Side-chain replacements in an antibody against a STAS domain

Our starting design is an antibody Fv set against a STAS domain-containing protein from Nocardioides.

The target reads: MELVDNDGAIELTGRLDGRSSAEVREALYDHIERHPDEDVRVDVTHVESIDVTALNLLAAAALKVRRAGGQVVLVGCSPALRRVVAYRGWRRLFRLERAASE

The starting antibody reads: VH: QVQLQQSGPDVVRPGVSVKISCKGSGYTSKNVQFHWVKQSHAKSLEWIGVIYSRSGNTKYNQKFKGKAAITVDKSSSTAYLELARLTSEDSAIYYCASGTVRNPAAYWGQGTSVTVSS VL: DIVLTQSPATLSVTPGDSVSLSCRASQTIDENLHWYQQKSHESPRLLIKYADERLSGIPSRFSGSGSGTDFTLSINSVETEDFGMYFCQQSDAYPRTFGAGTKLELK

Folding the sequences together gives this model.
Amino acid sequence: MELVDNDGAIELTGRLDGRSSAEVREALYDHIERHPDEDVRVDVTHVESIDVTALNLLAAAALKVRRAGGQVVLVGCSPALRRVVAYRGWRRLFRLERAASE
Amino acid sequence: QVQLQQSGPDVVRPGVSVKISCKGSGYTSKNVQFHWVKQSHAKSLEWIGVIYSRSGNTKYNQKFKGKAAITVDKSSSTAYLELARLTSEDSAIYYCASGTVRNPAAYWGQGTSVTVSS
Amino acid sequence: DIVLTQSPATLSVTPGDSVSLSCRASQTIDENLHWYQQKSHESPRLLIKYADERLSGIPSRFSGSGSGTDFTLSINSVETEDFGMYFCQQSDAYPRTFGAGTKLELK
Repeated sequence: MELVDNDGAIELTGRLDGRSSAEVREALYDHIERHPDEDVRVDVTHVESIDVTALNLLAAAALKVRRAGGQVVLVGCSPALRRVVAYRGWRRLFRLERAASE
Repeated sequence: QVQLQQSGPDVVRPGVSVKISCKGSGYTSKNVQFHWVKQSHAKSLEWIGVIYSRSGNTKYNQKFKGKAAITVDKSSSTAYLELARLTSEDSAIYYCASGTVRNPAAYWGQGTSVTVSS
Repeated sequence: DIVLTQSPATLSVTPGDSVSLSCRASQTIDENLHWYQQKSHESPRLLIKYADERLSGIPSRFSGSGSGTDFTLSINSVETEDFGMYFCQQSDAYPRTFGAGTKLELK
């Protein structure tokens, strides 16, 4: 799993599981602390897999951002991930956008 | 409260460029999106592009690449739209709008009329 | 580009009538649909964000519904100040796009 913080966007690649979930949460919380009340764009276009632990940590971070007045945007969600967000009732917790074409 | 003040109307000849300003005030966040929207005489609205005020990153509607350039001056919270090599088809009202993902395009400037006459 | 098709093009009504305005997307946009009002010689004003979230200060007679491809703006008991143009706009993809609008006018 790789995480790149590109000034107003967080790009994730690879597998989000186990220990990498904790690393992603820590990076997201550090980003939120540095940029309170701002939107957080999380690009998941190149994420290969996400387990339940990683999803729950992202949801917790998204709730923290919303309480501070911002919004987490997931960019480039797979169809499967979009269905999970819908099934969990997270449509207001995460806003979803398509990835920009290459 | 957030307010957006646009520069005044322009009447210009074909082939020149024009630069429209949009000064924002009342923001608490340092990173807002400034959008530019064209409204032609047919009343249609076309999205030109966006600039993120902290990073200066832009995204453009492909239709306006080469026509429009969007910039921002972070110290004055002022966004700019430059339109190049104007033709009569560029005559329109140009709006700036600002927002965030949570509050998309919630604030609009008063509009700037650009008239291209021969 | 995502095409938004608004219908009808014009609604002629009497104050007190209730109306529904339709916006249909060419592909699913989830809830990434916003409604604007534009009165004559004014800037657009955001009424409803994300399909159904009314902005603060917008009268409760305005409501939005829908997801996916079919969206509706409802005005319960139209008032004289409601006449004007109504546009939908999507934020699911770049470029952002608008519908052509529905004109709400006095019968």

Antibody residues carry H: or L: for heavy or light chain, numbered sequentially along each, and unprefixed residues belong to the target. The heavy chain meets an acidic patch formed by Asp7, Glu38 and Asp39. The light chain faces a surface rich in arginine, including Arg82, Arg91, Arg92, Arg95 and Arg98.

The structures here are computed models, so every effect on binding is a prediction too. Each step makes one replacement in the parent, the best design so far.

We begin with H:Val101Lys in CDR-H3. The valine hydrogen-bonds through its backbone to Asp39 and rests against the strand residues Asp39, Gln71, Val73 and Arg95. Predicted affinity is far lower, and the parent stays. The variant cannot be placed reliably, so the cause is uncertain, though lysine may fit poorly where the compact valine sat.

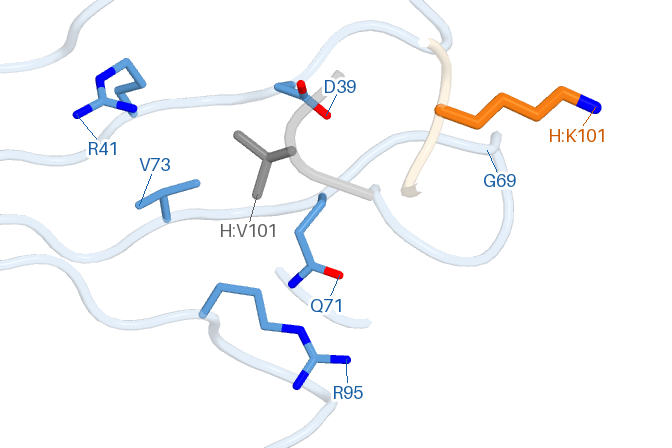
H:Val101Lys laid onto the parent's pose near Asp39, Gln71, Val73 and Arg95, with the old side chain gray, the new one orange and target residues blue. Each close-up shows one of several predicted models, with close polar atoms joined by dashes; the text counts only contacts that most of the models share.

Next door comes H:Arg102Ala. This arginine hydrogen-bonds to the backbone of Arg66 and Gly70, despite the nearby positive charge of Arg66. The replacement leaves predicted affinity much lower, with no dependable pose. Alanine's methyl group cannot donate hydrogen bonds, which suggests those links outweigh the repulsion.

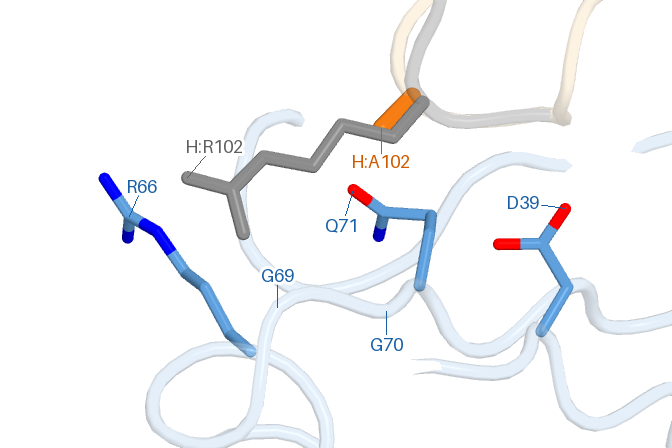
H:Arg102Ala beside Arg66, Gly69 and Gly70.

In CDR-H2, H:Arg54Ala replaces an arginine that forms salt bridges with Asp7 and Glu38 and leans on His35. Predicted affinity is far lower, and the model settles on no clear arrangement. These acidic loops probably need a positive partner.

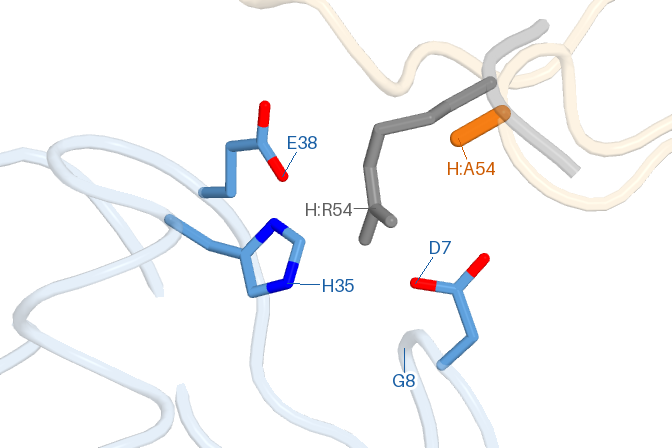
H:Arg54Ala with Asp7, His35 and Glu38.

Moving to CDR-L3, we try L:Tyr94Trp, where the tyrosine only grazes Arg41 and Glu97. Predicted affinity comes out lower. Tryptophan brushes the same residues and Arg98, while H:Arg54 loses its salt bridge to Asp7. The larger ring may shift the fit without earning a firm contact.

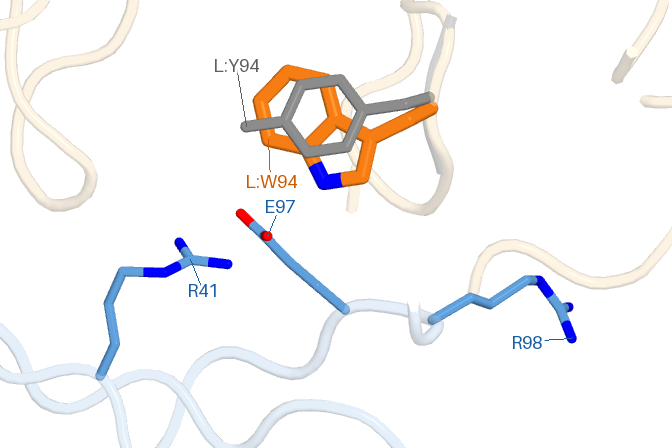
L:Tyr94Trp near Arg41, Glu97 and Arg98.

L:Tyr94His puts a smaller ring in place of that same lightly touching tyrosine. This time predicted affinity is much lower, and the pose is uncertain. Such faint contacts do not explain either loss; perhaps tyrosine helps shape the binding site. The starting design remains the parent.

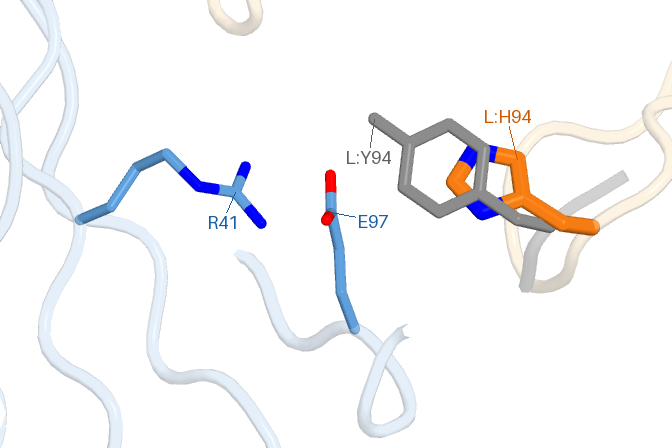
L:Tyr94His near Arg41 and Glu97.

With H:Lys59Val we replace a CDR-H2 lysine that just reaches Ala100. Predicted affinity is higher, and this becomes the parent. Valine makes no lasting target contact, and the salt bridges from H:Arg54 to Asp7 and L:Asp52 to Arg91 disappear. The contacts do not account for the gain.

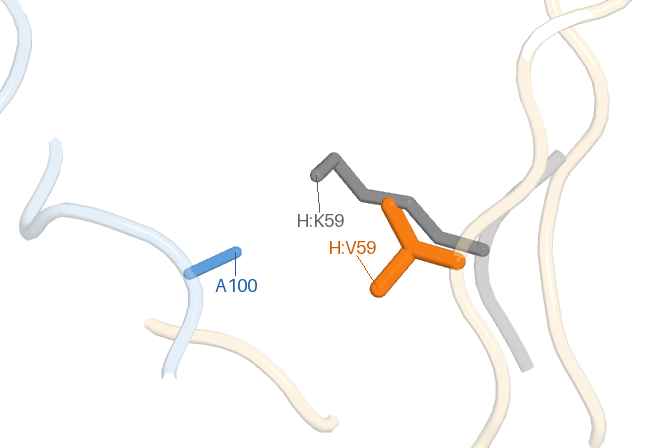
H:Lys59Val beside Ala100.

The next step is L:Asp30Trp in CDR-L1, where aspartate pairs with Arg82. The model gives a higher predicted affinity, so we keep the tryptophan. It lies against Arg82, Arg83 and Ala86. Elsewhere, L:Gln27 gains a hydrogen bond to Arg98, L:Tyr50 gains a backbone hydrogen bond to Arg91, and L:Asp52 recovers its salt bridge. A broad ring covering this helical surface seems worth more than the charge pair.

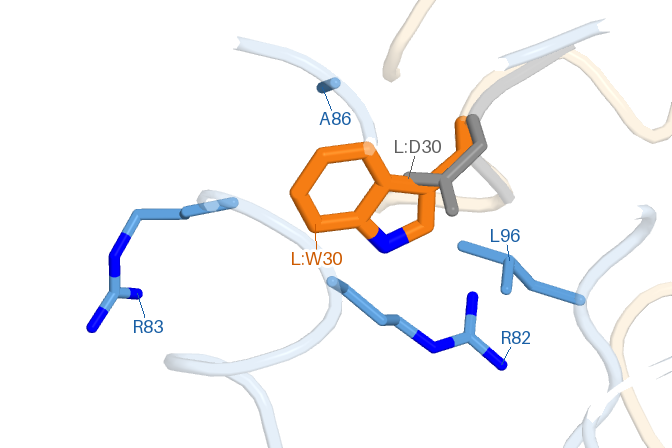
L:Asp30Trp against Arg82, Arg83 and Ala86.

Back in CDR-L3, L:Arg96Phe replaces the salt-bridge partner of Glu97. Predicted affinity ends up far lower. Phenylalanine finds no stable contact, and the new hydrogen bonds from L:Gln27 and L:Tyr50 vanish. A nonpolar ring presumably leaves the carboxylate of Glu97 unsatisfied.

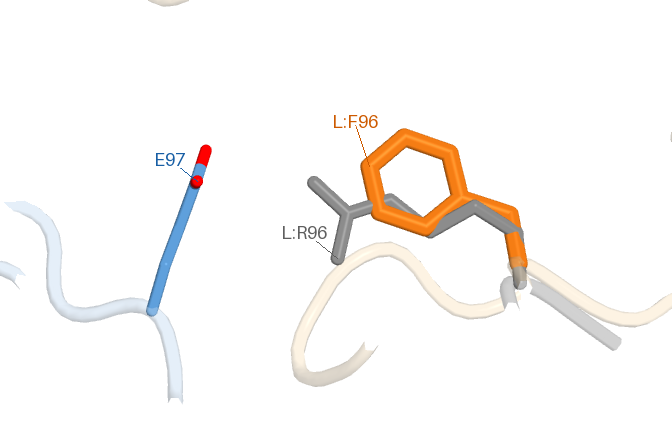
L:Arg96Phe opposite Glu97.

In CDR-H1, H:Asn31Asp changes an asparagine resting on Glu38. Predicted affinity is essentially unchanged, so the parent stands. Aspartate keeps only a glancing contact with Glu38, as like charges might. H:Ser55 now touches Asp7 and H:Arg102 hydrogen-bonds to the Gly69 backbone, which may compensate.

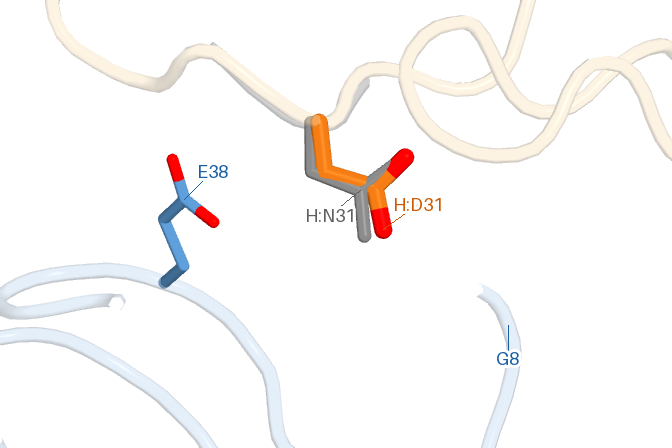
H:Asn31Asp near Gly8 and Glu38.

Now consider H:Arg54Gln. In this parent, the arginine touches Asp7, hydrogen-bonds to His35 and pairs with Glu38. The result is a lower predicted affinity. Glutamine holds no steady contact, and L:Tyr50 loses its bond to Arg91. Taken with alanine, this suggests that the site needs arginine's charge and reach, and that polarity alone falls short.

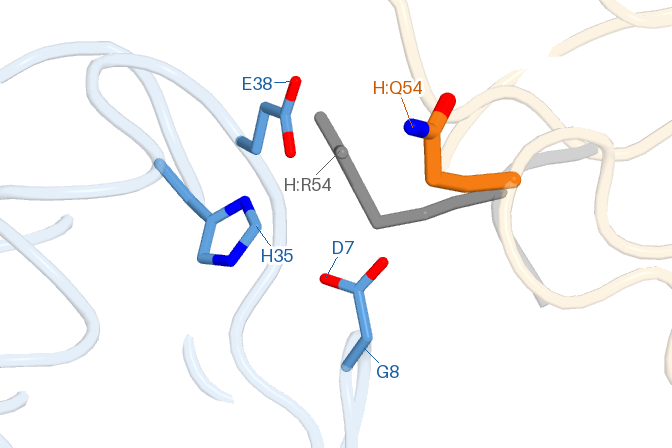
H:Arg54Gln with Asp7, His35 and Glu38.

L:Asp52Gln, in CDR-L2, replaces an aspartate that forms salt bridges with Arg91 and Arg92. Predicted affinity hardly moves, and we keep the parent. Glutamine engages neither arginine consistently, and the L:Tyr50 bond goes too. These bridges appear dispensable, perhaps because water competes for them or because L:Glu53 also supplies negative charge here.

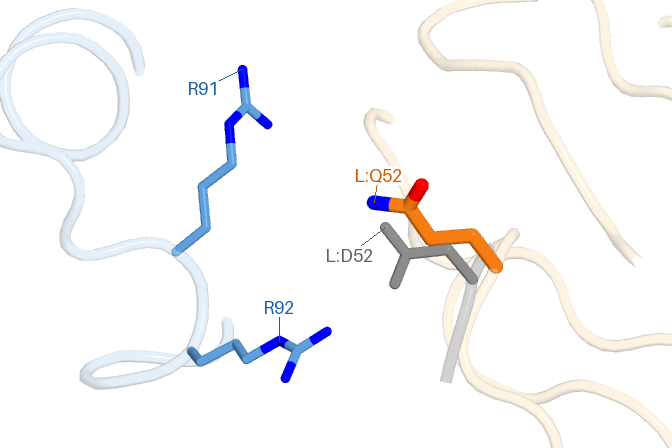
L:Asp52Gln near Arg91 and Arg92.

With L:Trp30Glu, an acid takes the place of the ring lying on Arg82, Arg83 and Ala86. Predicted affinity is much lower. Glutamate does form a salt bridge with Arg82, but the packing goes, along with the bonds that L:Gln27, L:Tyr50 and L:Asp52 had gained. Both acids trail tryptophan, so surface coverage is the likely advantage.

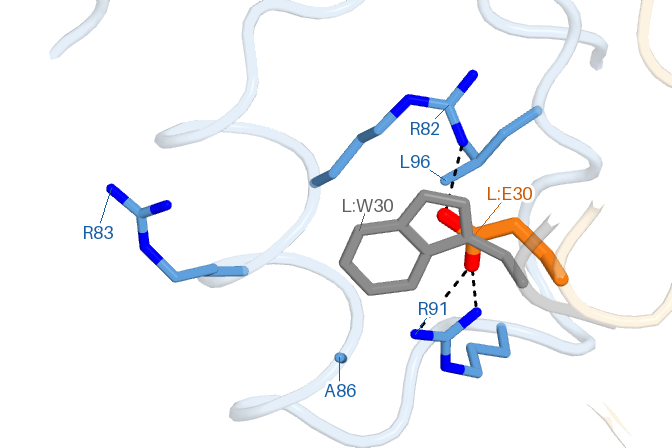
L:Trp30Glu beside Arg82, Arg83 and Ala86.

We turn to H:Thr100Ile in CDR-H3, where threonine scarcely meets Asp39. Here predicted affinity is far lower, and no trustworthy pose emerges. That slight contact cannot explain it, but trading a hydroxyl for more nonpolar bulk could disturb the loop carrying H:Val101 and H:Arg102.

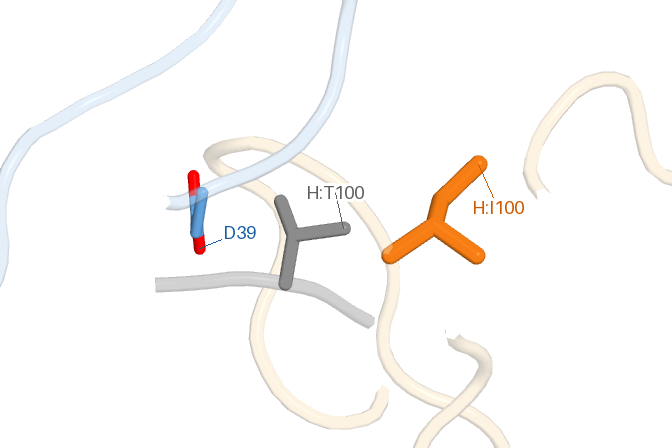
H:Thr100Ile near Asp39.

L:Ser91Tyr changes a CDR-L3 serine at the very fringe of Glu97. The variant has a much lower predicted affinity. Tyrosine makes no firmer contact, while H:Arg54 loses its hydrogen bond to His35, and L:Tyr50 and L:Asp52 lose their bonds to Arg91. Losses on both chains suggest that the ring crowds the antibody's own binding site.

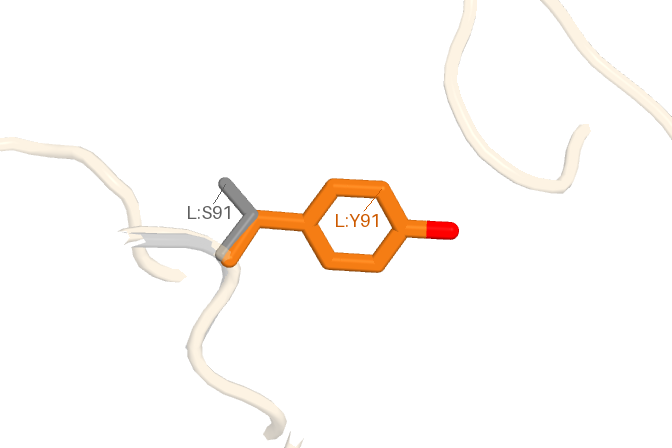
L:Ser91Tyr, with no target residue close enough to be drawn.

H:Val101Arg revisits the valine seated on Asp39, Gln71, Val73 and Arg95. Predicted affinity stays about level, and the parent is retained. Arginine lies along Asp37, Glu38, Asp39, Gly69 and Gly70, hydrogen-bonding to the backbone of Pro36, Ala68 and Gly69. H:Ser29 and H:Asn31 gain hydrogen bonds to Glu38, and H:Arg54 to the Asp7 backbone, but H:Arg102 loses its bonds to Arg66 and Gly70. This looks like an even exchange. Length and positive charge alone therefore cannot explain lysine's result; arginine's richer hydrogen bonding may matter, though the parents also differ.

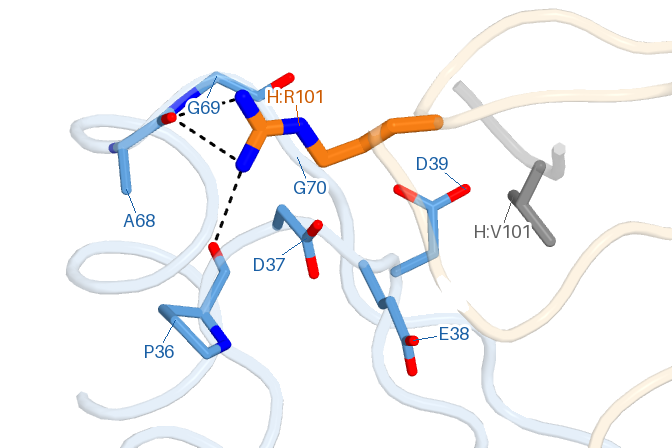
H:Val101Arg with the old binder laid onto the new pose, near Pro36, Glu38, Asp39 and Gly69.

In CDR-L1, L:Glu31Tyr replaces a glutamate that rests on Arg91 and forms a salt bridge with Arg95. Predicted affinity is far higher, and we carry it forward. Tyrosine gives up the bridge but stays against Arg91. Its neighbor L:Trp30 now hydrogen-bonds to the Arg82 backbone and reaches Val85, and H:Arg102 settles onto Gln71, while H:Tyr52, H:Arg54 and H:Val101 each shed some packing. An aromatic face can pair well with arginine, and it probably helps seat the tryptophan too.

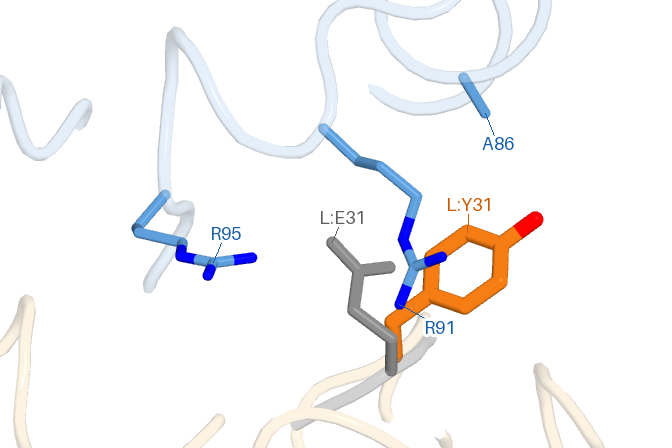
L:Glu31Tyr with Ala86, Arg91 and Arg95.

That design is the best overall. It combines H:Lys59Val, L:Asp30Trp and L:Glu31Tyr, with a confidently modeled interface and a predicted affinity far above the start.

Its sequence is: VH: QVQLQQSGPDVVRPGVSVKISCKGSGYTSKNVQFHWVKQSHAKSLEWIGVIYSRSGNTVYNQKFKGKAAITVDKSSSTAYLELARLTSEDSAIYYCASGTVRNPAAYWGQGTSVTVSS VL: DIVLTQSPATLSVTPGDSVSLSCRASQTIWYNLHWYQQKSHESPRLLIKYADERLSGIPSRFSGSGSGTDFTLSINSVETEDFGMYFCQQSDAYPRTFGAGTKLELK

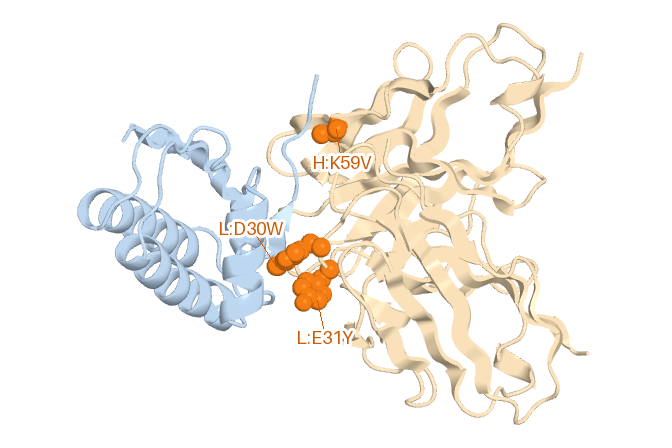
The final complex, with the target pale blue, the antibody pale orange and the side chains that differ from the start as orange spheres.

So what does this target want from a binder? The predictions favor aromatic side chains in CDR-L1: tryptophan at L:30 over Arg82, Val85 and Ala86, and tyrosine at L:31 against Arg91. They favor arginine at H:54 for Asp7, His35 and Glu38, at L:96 for Glu97, and at H:102 for the backbone of Arg66 and Gly70. At H:101, valine suits the strand surface, and arginine does about as well through different contacts. Valine is preferred to lysine at H:59, for unclear reasons. L:Glu53 and L:Asp92 also form salt bridges in the final model, but their importance is untested.

The predictions argue against removing those three arginines, putting lysine at H:101, or placing acids at L:30 and L:31 simply because the target is positive there. They also favor leaving H:Thr100, L:Ser91 and L:Tyr94 alone: although these make little contact with the target, every replacement tried there lowers predicted affinity.